Tuning an antibody against a DUF2795 protein

A histidine in a target loop, met by both antibody chains, is the landmark of this binding site. The target is a DUF2795 domain-containing protein from the Microgenomates group, and the binder is an antibody Fv. All structures and changes in binding here come from computation, not experiment.

Target: MDDKVKVAVDHVKTHVTYPATTEQLMAACESWSDVDPVLVEEGKMKMQAQPGKTWSSAEEVLATLGWPAA

Starting design: VH: EVQLQESGAELMKPGASVKISCKATGYNIKRSYAEWIKQRPGHSLEWIGEIFLRMGITYYNEKVKGKVTFTADASSNTAYMQLSSLTSEDSAVYYCARSYRDSKYWGQGTTLTVSS VL: DIELTQSPATLSVTPGDSVSLSCRASQSVSFSLHWYQQKSHESPRLLIKYADMRLSGIPSRFSGSGSGTDFTLSINSVETEDFGVYFCQQSSDRPRTFGGGTKLDIK

Computed backbone of the complex, before any changes:
């Protein structure tokens, strides 16, 4: 797993309270100053494609981002 | 140069409350969170929790439930931790830490002494 | 809470020796294991994040390895500035937890 992806995956798992809306996820990731900005912007774009969605788990988010869950 | 400055040492009586500050300089905190860590003499480090400064979202270690409150002032780049109902078990050094880019920065520590 | 068990508790060495410090987790933390150094009367210093990612400015004699439950911090050719206490910390789950530390002492 790429090192930058390791950091991003950790944050999706441990720095978000689920369930979370798309808006909450986008706001949370904007606070992550130690995550690669390219990954943050990619994640925001993919989340924005599903406005108003409520995400029930980190696994659901990671699957949508195409980031390894395990 | 990123620097975290904590408020000075505190000598407190049991039952009082104290508010410890952690001010960051040398970087923009728009994408930042602060963690708080306790270290008693002769003990390991204990994670107290974290606050996401811009949104005020907090996580607390269950062991400090009801003892600790985090707040922040994003405009002054300052995070705060308030400890209430102090006991001798609260005597420790308290660190703040903030991740920025690929690094983690630590404050100098705030020594809290609670004595009768 | 995920418990992290560090061994040995104390390691006495001569400068120039190579050492390995162990950290074991009570359940898998995947790669979310980090290593800190703390010298007497100082704040902790992050050396290695996510098992094997050495931070900028950390000497190359420090390296990390492992995943899941078993992790190692290696120091090749210990220098006098390396003496202090080393902690592992996991971020896989809440609350974040630290190991009890390994003290690296001069022999």
């Amino acid at each position: 797993m790429d090192d930058k992806v390791k950091v991003a995956v950790d944050h999706v798992k441990t720095h978000v309270t689920y369930p979370a809306t798309t808006e909450q996820l986008m706001a949370a990731c904007e606070s992550w100053s130690d995550v690669d900005p390219v990954l943050v912007e990619e994640g925001k774009m993919k989340m924005q494609a599903q406005p108003g969605k409520t995400w029930s788990s980190a696994e659901e988010v990671l699957a949508t981002l195409g980031w390894p869950a395990a | 140069e990123v620097q975290l400055q904590e408020s000075g040492a505190e000598l407190m009586k049991p039952g009082a409350s104290v508010k410890i500050s952690c001010k960051a300089t040398g970087y923009n905190i728009k994408r930042s969170y602060a963690e708080w860590i306790k270290q008693r003499p002769g003990h390991s480090l204990e994670w107290i929790g974290e606050i996401f400064l811009r949104m005020g979202i907090t996580y607390y270690n269950e062991k400090v439930k009801g003892k600790v409150t985090f707040t922040a002032d994003a405009s002054s780049n300052t995070a705060y931790m308030q400890l209430s109902s102090l006991t001798s078990e609260d005597s420790a050094v308290y660190y703040c830490a903030r991740s920025y880019r690929d690094s983690k920065y630590w404050g100098q520590g705030t020594t809290l002494t609670v004595s009768s | 809470d995920i418990e992290l068990t560090q061994s040995p508790a104390t390691l006495s060495v001569t400068p120039g020796d190579s050492v390995s410090l162990s950290c074991r987790a009570s359940q898998s933390v995947s790669f979310s294991l980090h290593w800190y150094q703390q010298k007497s009367h100082e704040s902790p210093r992050l050396l290695i994040k996510y098992a094997d990612m050495r931070l900028s400015g950390i000497p190359s004699r420090f390296s990390g390895s492992g995943s899941g439950t078993d992790f190692t911090l290696s120091i090749n050719s210990v220098e006098t500035e390396d003496f202090g206490v080393y902690f592992c910390q996991q971020s896989s789950d809440r609350p974040r937890t630290f190991g009890g530390g390994t003290k690296l002492d001069i022999k």

H: and L: mark the antibody's heavy and light chains, and residues without a prefix belong to the target. Numbering is sequential along each chain.

That histidine is His15. The heavy chain also covers the stretch from Ala27 to Asp34, while the light chain lies along the helix carrying Lys6, Val7 and Asp10. Each mutant is made from the best design so far and compared with it, and only improvements carry forward.

1. Problem: H:Arg101 makes a backbone hydrogen bond with Ser33, and L:Ser32 hydrogen-bonds to Asp10. What does H:R101K + L:S32Q do? Solution: Predicted affinity falls, and no reliable pose emerges. Lysine could keep a backbone bond, so suspicion leans toward the longer glutamine.

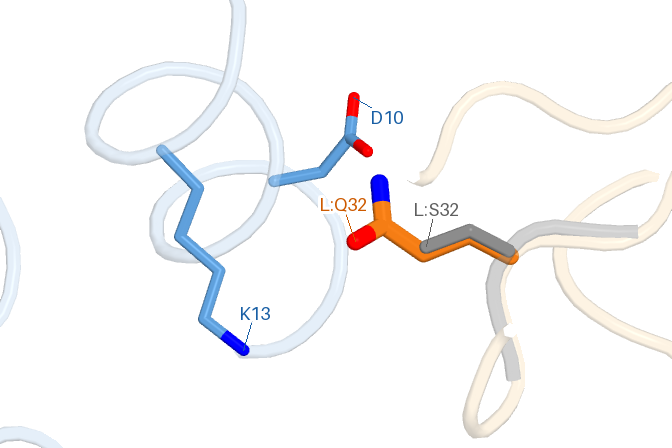
L:S32Q overlaid on the earlier pose near Asp10 and Lys13, with the old side chain gray, the new one orange and target residues blue. The close-ups each come from a single predicted structure, whose polar contacts are dashed; only those that persist from model to model count as bonds in the text.

2. Problem: H:Phe52 rests against His15 and Ser31, while L:Arg96 hydrogen-bonds to His15. How does H:F52Q + L:R96Y fare? Solution: It ranks better, and both mutations stay. The glutamine only grazes the target, the tyrosine bonds to Thr14's backbone, and the light chain gains contacts with Lys6 and Val9. The pair may let the antibody settle closer to that helix.

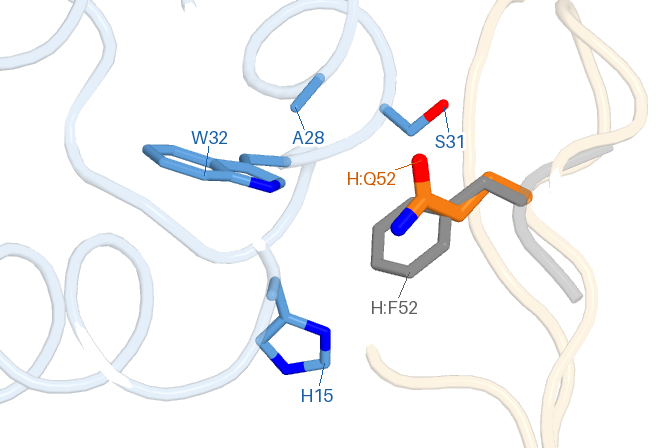
H:F52Q beside His15, Ala28 and Ser31.

3. Problem: H:Tyr33 bonds to His11 and Asp34 and leans on His15, H:Arg101 holds Ser33's backbone, and L:Ser91 brushes Asp10 and Thr14. What about H:Y33K + H:R101Y + L:S91D? Solution: The predicted loss is large, with no dependable pose. Removing a well-connected ring or placing an acid beside Asp10 could each be responsible.

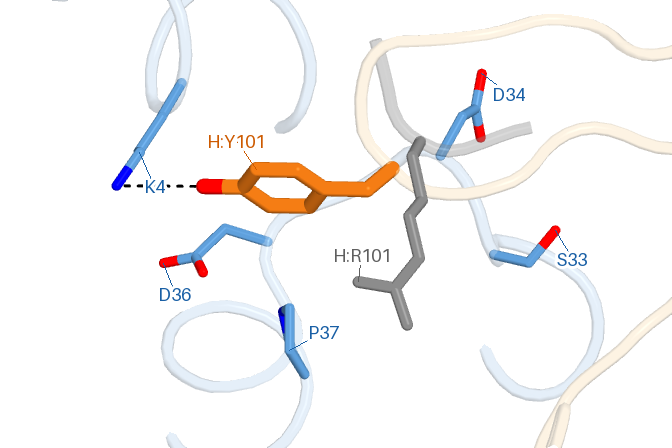
H:R101Y near Ser33, Asp34 and Asp36.

4. Problem: L:Tyr50 lies against Val7 and Asp10, bonding to Asp10 and Lys6's backbone, while L:Ser91 skims Asp10 and Thr14. What follows from L:Y50F + L:S91T? Solution: Predicted affinity holds about level. Phenylalanine keeps the packing without the hydrogen bonds, and threonine stays peripheral, suggesting that the ring matters more than its hydroxyl.

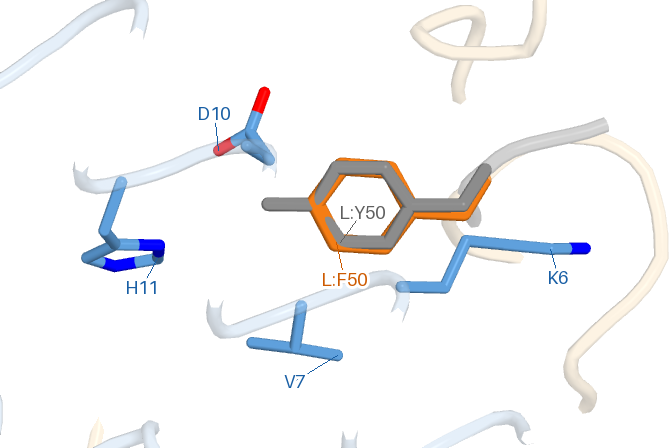
L:Y50F with Lys6, Val7 and Asp10.

5. Problem: H:Ser99 contacts Ser33 and Asp34, and L:Tyr50 covers Val7 and Asp10. How does H:S99F + L:Y50R compare? Solution: It ranks far worse and cannot be placed reliably. Phenylalanine may crowd the Ser33 loop, and arginine may be a poor substitute for a flat ring.

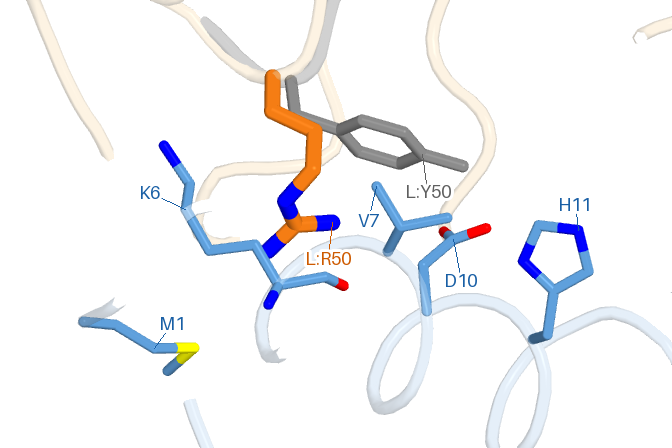
L:Y50R overlaid on the earlier pose near Lys6, Val7 and Asp10.

6. Problem: H:Asp102 has no lasting target contact, whereas L:Tyr96 bonds to Thr14's backbone. What does H:D102L + L:Y96K change? Solution: The ranking hardly moves. Leucine stays clear of the target and lysine grazes His15. Several contacts disappear, perhaps offset by a new bond from L:Ser91 to Asp10.

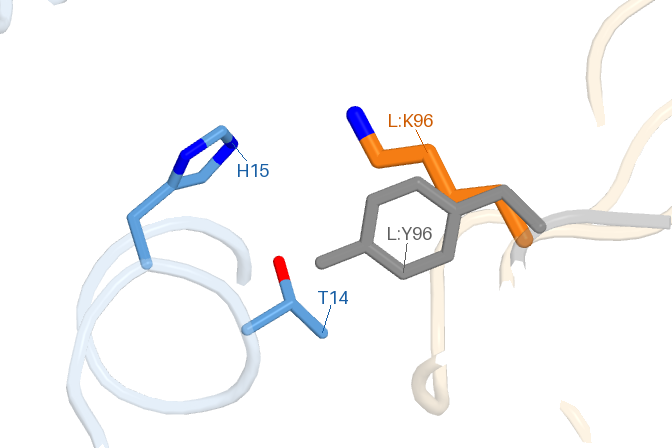
L:Y96K beside Thr14 and His15.

7. Problem: H:Arg54 forms a salt bridge with Glu30, and L:Tyr50 sits on Val7 and Asp10. What happens with H:R54H + L:Y50R? Solution: The modelled interaction gets much weaker, and the pose is uncertain. L:Y50R, shared with mutant 5, is a plausible cause, though losing the bridging arginine could contribute.

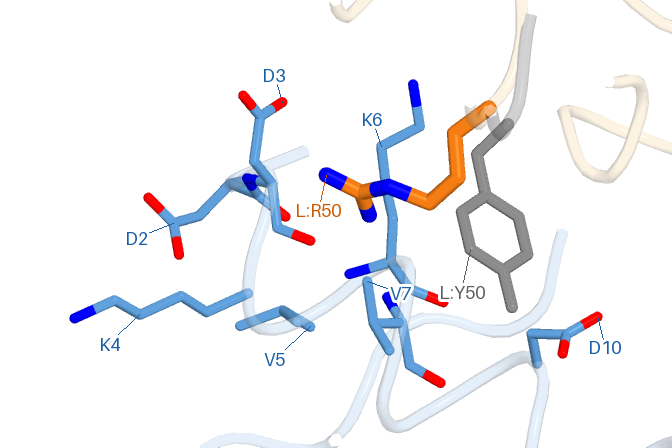
L:Y50R superimposed on the earlier pose by Asp3, Lys6, Val7 and Asp10.

8. Problem: H:Tyr59 bonds to Thr17, and H:Arg101 to Ser33's backbone. Where does H:Y59R + H:R101Y land? Solution: Predicted affinity rises, making this the best design so far. H:Arg59 lightly touches His15 and Thr17, while H:Tyr101 keeps the backbone bond and adds packing against Ser33. That packing may help outweigh contacts lost elsewhere, but neither mutation is tested alone.

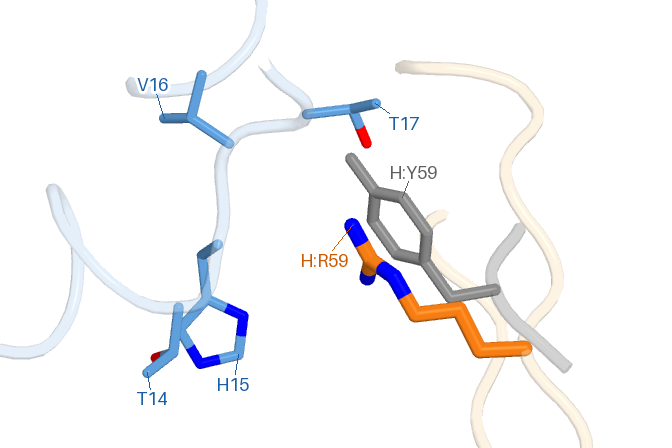
H:Y59R near His15, Val16 and Thr17.

9. Problem: H:Ser99 nestles against Asp34, and L:Tyr50 engages Lys6, Val7 and Asp10. What comes of H:S99F + L:Y50S? Solution: Predicted affinity falls sharply, leaving no trustworthy pose. As in mutant 5, added heavy-chain bulk and a missing light-chain ring are both candidate causes.

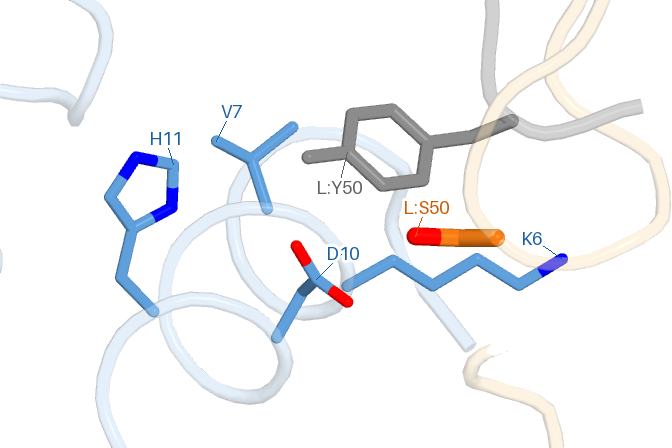
L:Y50S with Val7, Asp10 and His11.

10. Problem: H:Ser32 just reaches Ser31 and Ser33, and L:Tyr96 now only skims Thr14 and His15. How does H:S32R + L:Y96H do? Solution: It is predicted to bind far worse, with no settled pose. Arginine may not fit the serine's space, although the light contacts alone cannot explain the loss.

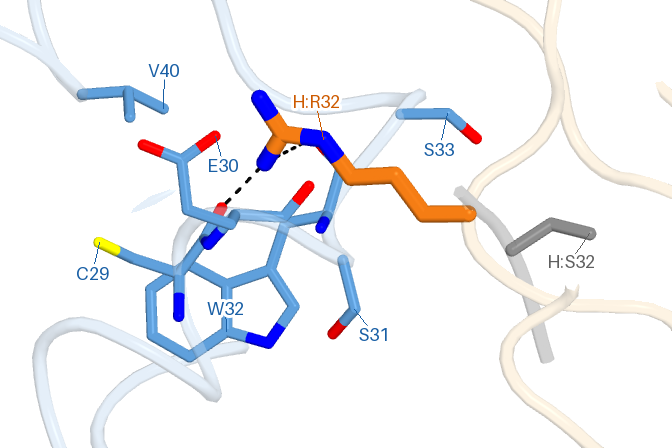
H:S32R near Ser31, Trp32 and Ser33.

11. Problem: H:Arg31 holds Ser33 through its own backbone, and H:Arg54 leans on Glu30. What does H:R31N + H:R54F bring? Solution: It ranks about the same. Asparagine preserves the backbone bonds and phenylalanine lies against Ala27 and Glu30, so neither positive charge seems essential here.

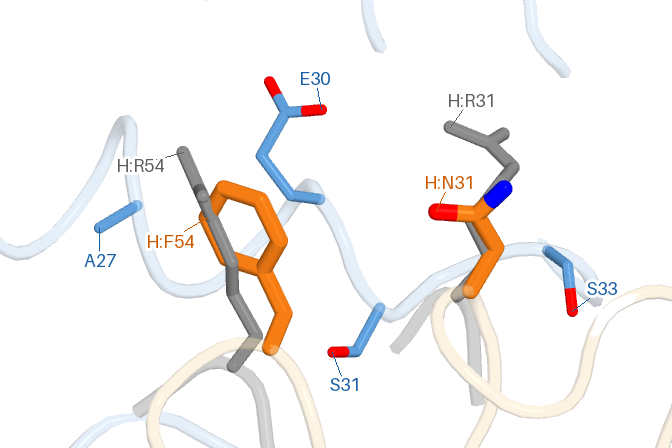
H:R31N + H:R54F with Ala27, Glu30 and Ser33.

12. Problem: H:Met55 covers Ala27 and Ala28, while L:Ser92 brushes Thr14. What is the effect of H:M55Q + L:S92N? Solution: There is a predicted gain, and both mutations carry forward. Glutamine retains the packing, asparagine grazes Lys13 and Thr14, and H:Arg31 loses a backbone bond. These contacts offer no clear explanation.

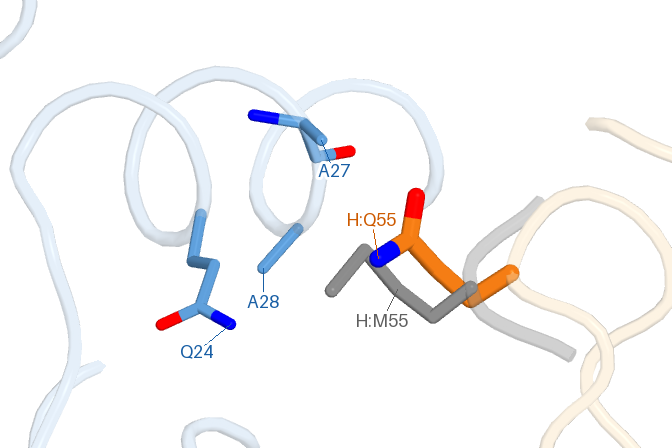
H:M55Q beside Gln24, Ala27 and Ala28.

13. Problem: H:Tyr27 and H:Ser103 lack stable target contacts, while L:Phe31 touches Met1, Lys6, Val9 and Ala70. How does H:Y27H + H:S103D + L:F31Y fare? Solution: The modelled interaction gets stronger, and all three are kept. L:Tyr31 trades Val9 packing for a bond to Lys6's backbone. Elsewhere, H:Arg31 bridges to Glu30 and H:Glu50 bonds to His15, while L:Asp52 loses its bridge to Lys6. The new hydroxyl may help, but the heavy-chain mutations, still out of contact, could act indirectly.

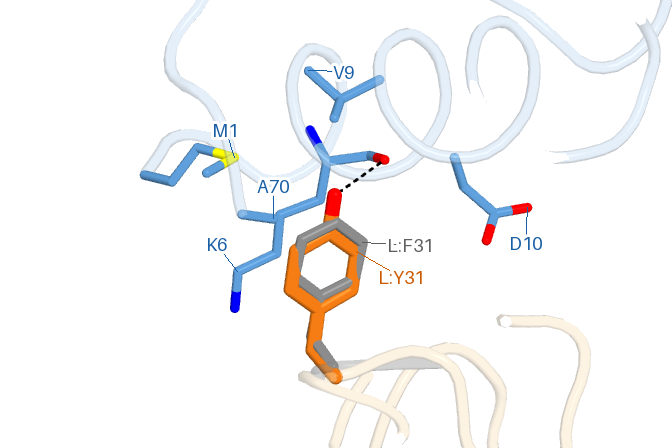
L:F31Y among Met1, Lys6, Val9 and Ala70.

14. Problem: H:Gln55 touches Ala27 and bonds to Ser31, and L:Met53 rests on Asp3 and Lys6. What about H:Q55K + L:M53D? Solution: It ranks far worse, and its placement is unreliable. Aspartate may repel Asp3, while lysine may disrupt the bond to Ser31.

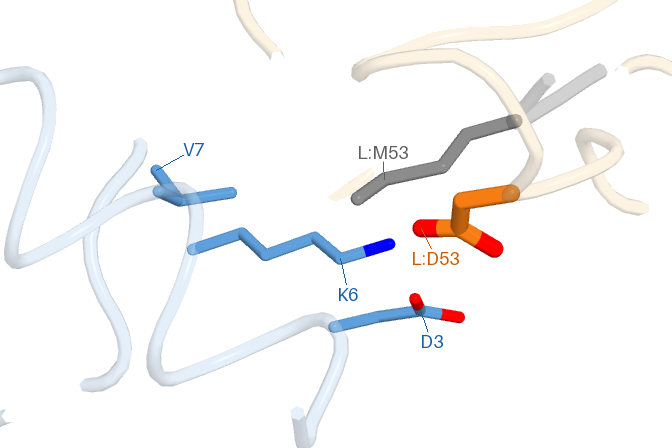
L:M53D near Asp3, Lys6 and Val7.

15. Problem: L:Tyr31 bonds to Lys6's backbone, and L:Tyr50 covers Val7 and Asp10. What results from L:Y31F + L:Y50G? Solution: A large predicted loss follows. Phenylalanine regains Val9 but gives up the bond, glycine manages only a backbone bond with Lys6, and H:Gln52 loses bonds to Ala27 and Ser31. Since L:Phe31 serves in earlier designs, the missing ring is the likelier cause.

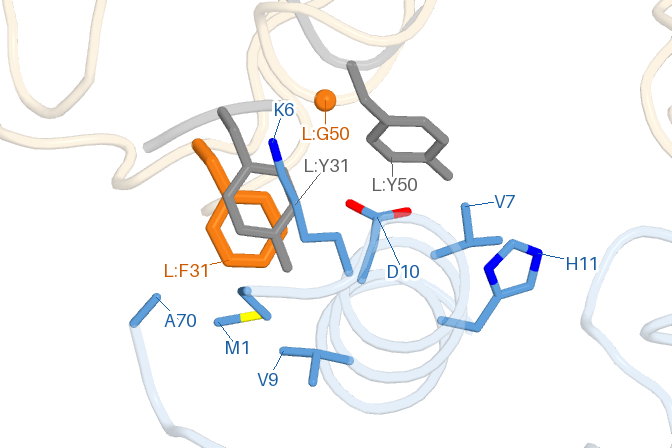
L:Y31F + L:Y50G with Lys6, Val7, Val9 and Asp10.

16. Problem: L:Tyr50 presses on Val7 and bonds to Asp10, while L:Ser91 grazes Asp10 and Thr14. How does L:Y50F + L:S91L compare? Solution: Predicted affinity falls steeply. The ring still packs and leucine makes little contact, but Asp10 loses its bonds from the tyrosine and L:Ser32, and H:Gln52 loses bonds too. Mutant 4 tolerates L:Y50F, which points to leucine's bulk, although the surrounding design has since changed.

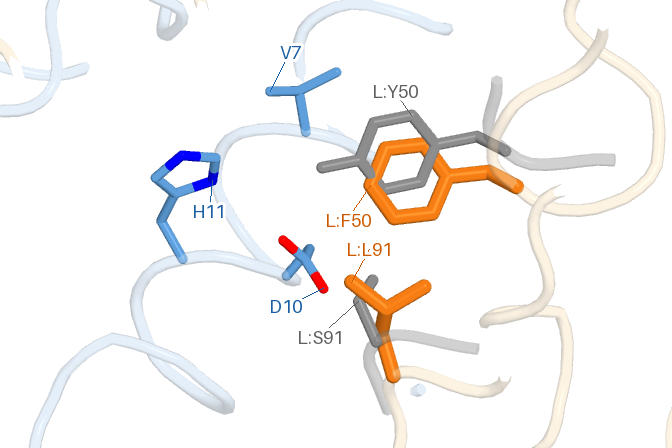
L:Y50F + L:S91L beside Val7, Asp10 and His11.

17. Problem: L:Asp52 sits near the like-charged Asp3, and L:Tyr96 now bonds to Thr14 and His15. What does L:D52T + L:Y96S do? Solution: Predicted binding is essentially unchanged. Neither new residue keeps hold of the target, and H:Tyr33 gains a bond to His15. That bond and reduced repulsion may balance the lost contacts.

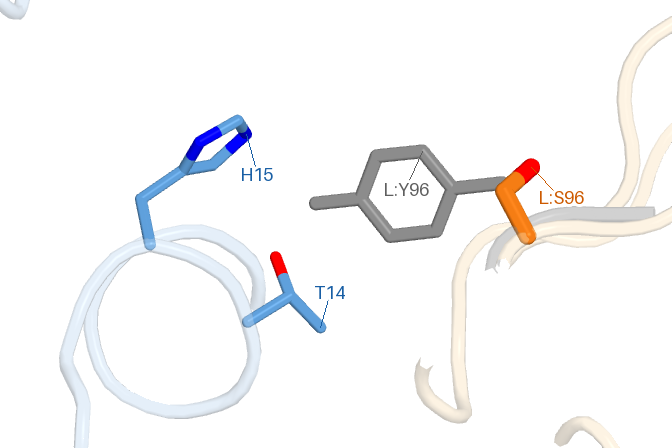
L:Y96S near Thr14 and His15.

The overall best is mutant 13, which inherits the mutations of mutants 2, 8 and 12. It is predicted to bind far better than the start, with a confidently modelled interface.

Final design: VH: EVQLQESGAELMKPGASVKISCKATGHNIKRSYAEWIKQRPGHSLEWIGEIQLRQGITRYNEKVKGKVTFTADASSNTAYMQLSSLTSEDSAVYYCARSYYDDKYWGQGTTLTVSS VL: DIELTQSPATLSVTPGDSVSLSCRASQSVSYSLHWYQQKSHESPRLLIKYADMRLSGIPSRFSGSGSGTDFTLSINSVETEDFGVYFCQQSNDRPYTFGGGTKLDIK

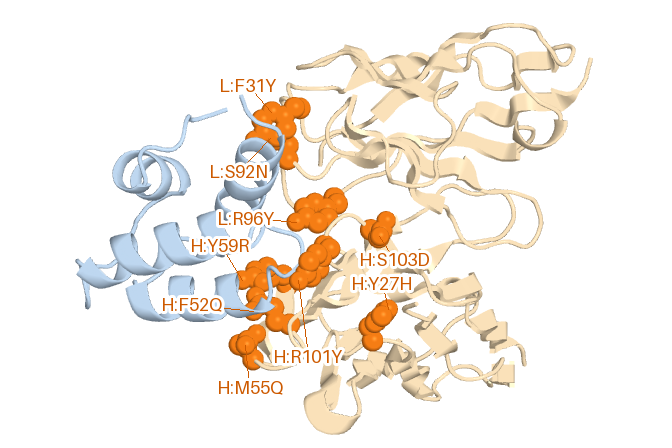
The final complex, with the target pale blue, the binder pale orange and side chains that differ from the start as orange spheres.

Along the target's first helix, the predictions favor aromatic rings: L:Tyr50 over Val7 and Asp10, and L:Tyr31 against Met1 and Lys6, with small polar side chains at L:Ser32 and L:Ser91. Around His15, they favor the ring of H:Tyr33 and hydrogen bonds from H:Glu50 and H:Arg59. The neutral amides H:Gln52 and H:Gln55 suit the patch from Ala27 to Ser31, while H:Ser99 and H:Tyr101 hold Ser33 through their backbones. L:Tyr96 appears more replaceable.

The predictions argue against losing the ring of L:Tyr50, adding large side chains at H:Ser32, H:Ser99 or L:Ser91, and replacing L:Met53 with an acid beside Asp3. Each of these preferences is inferred from mutations made in combination.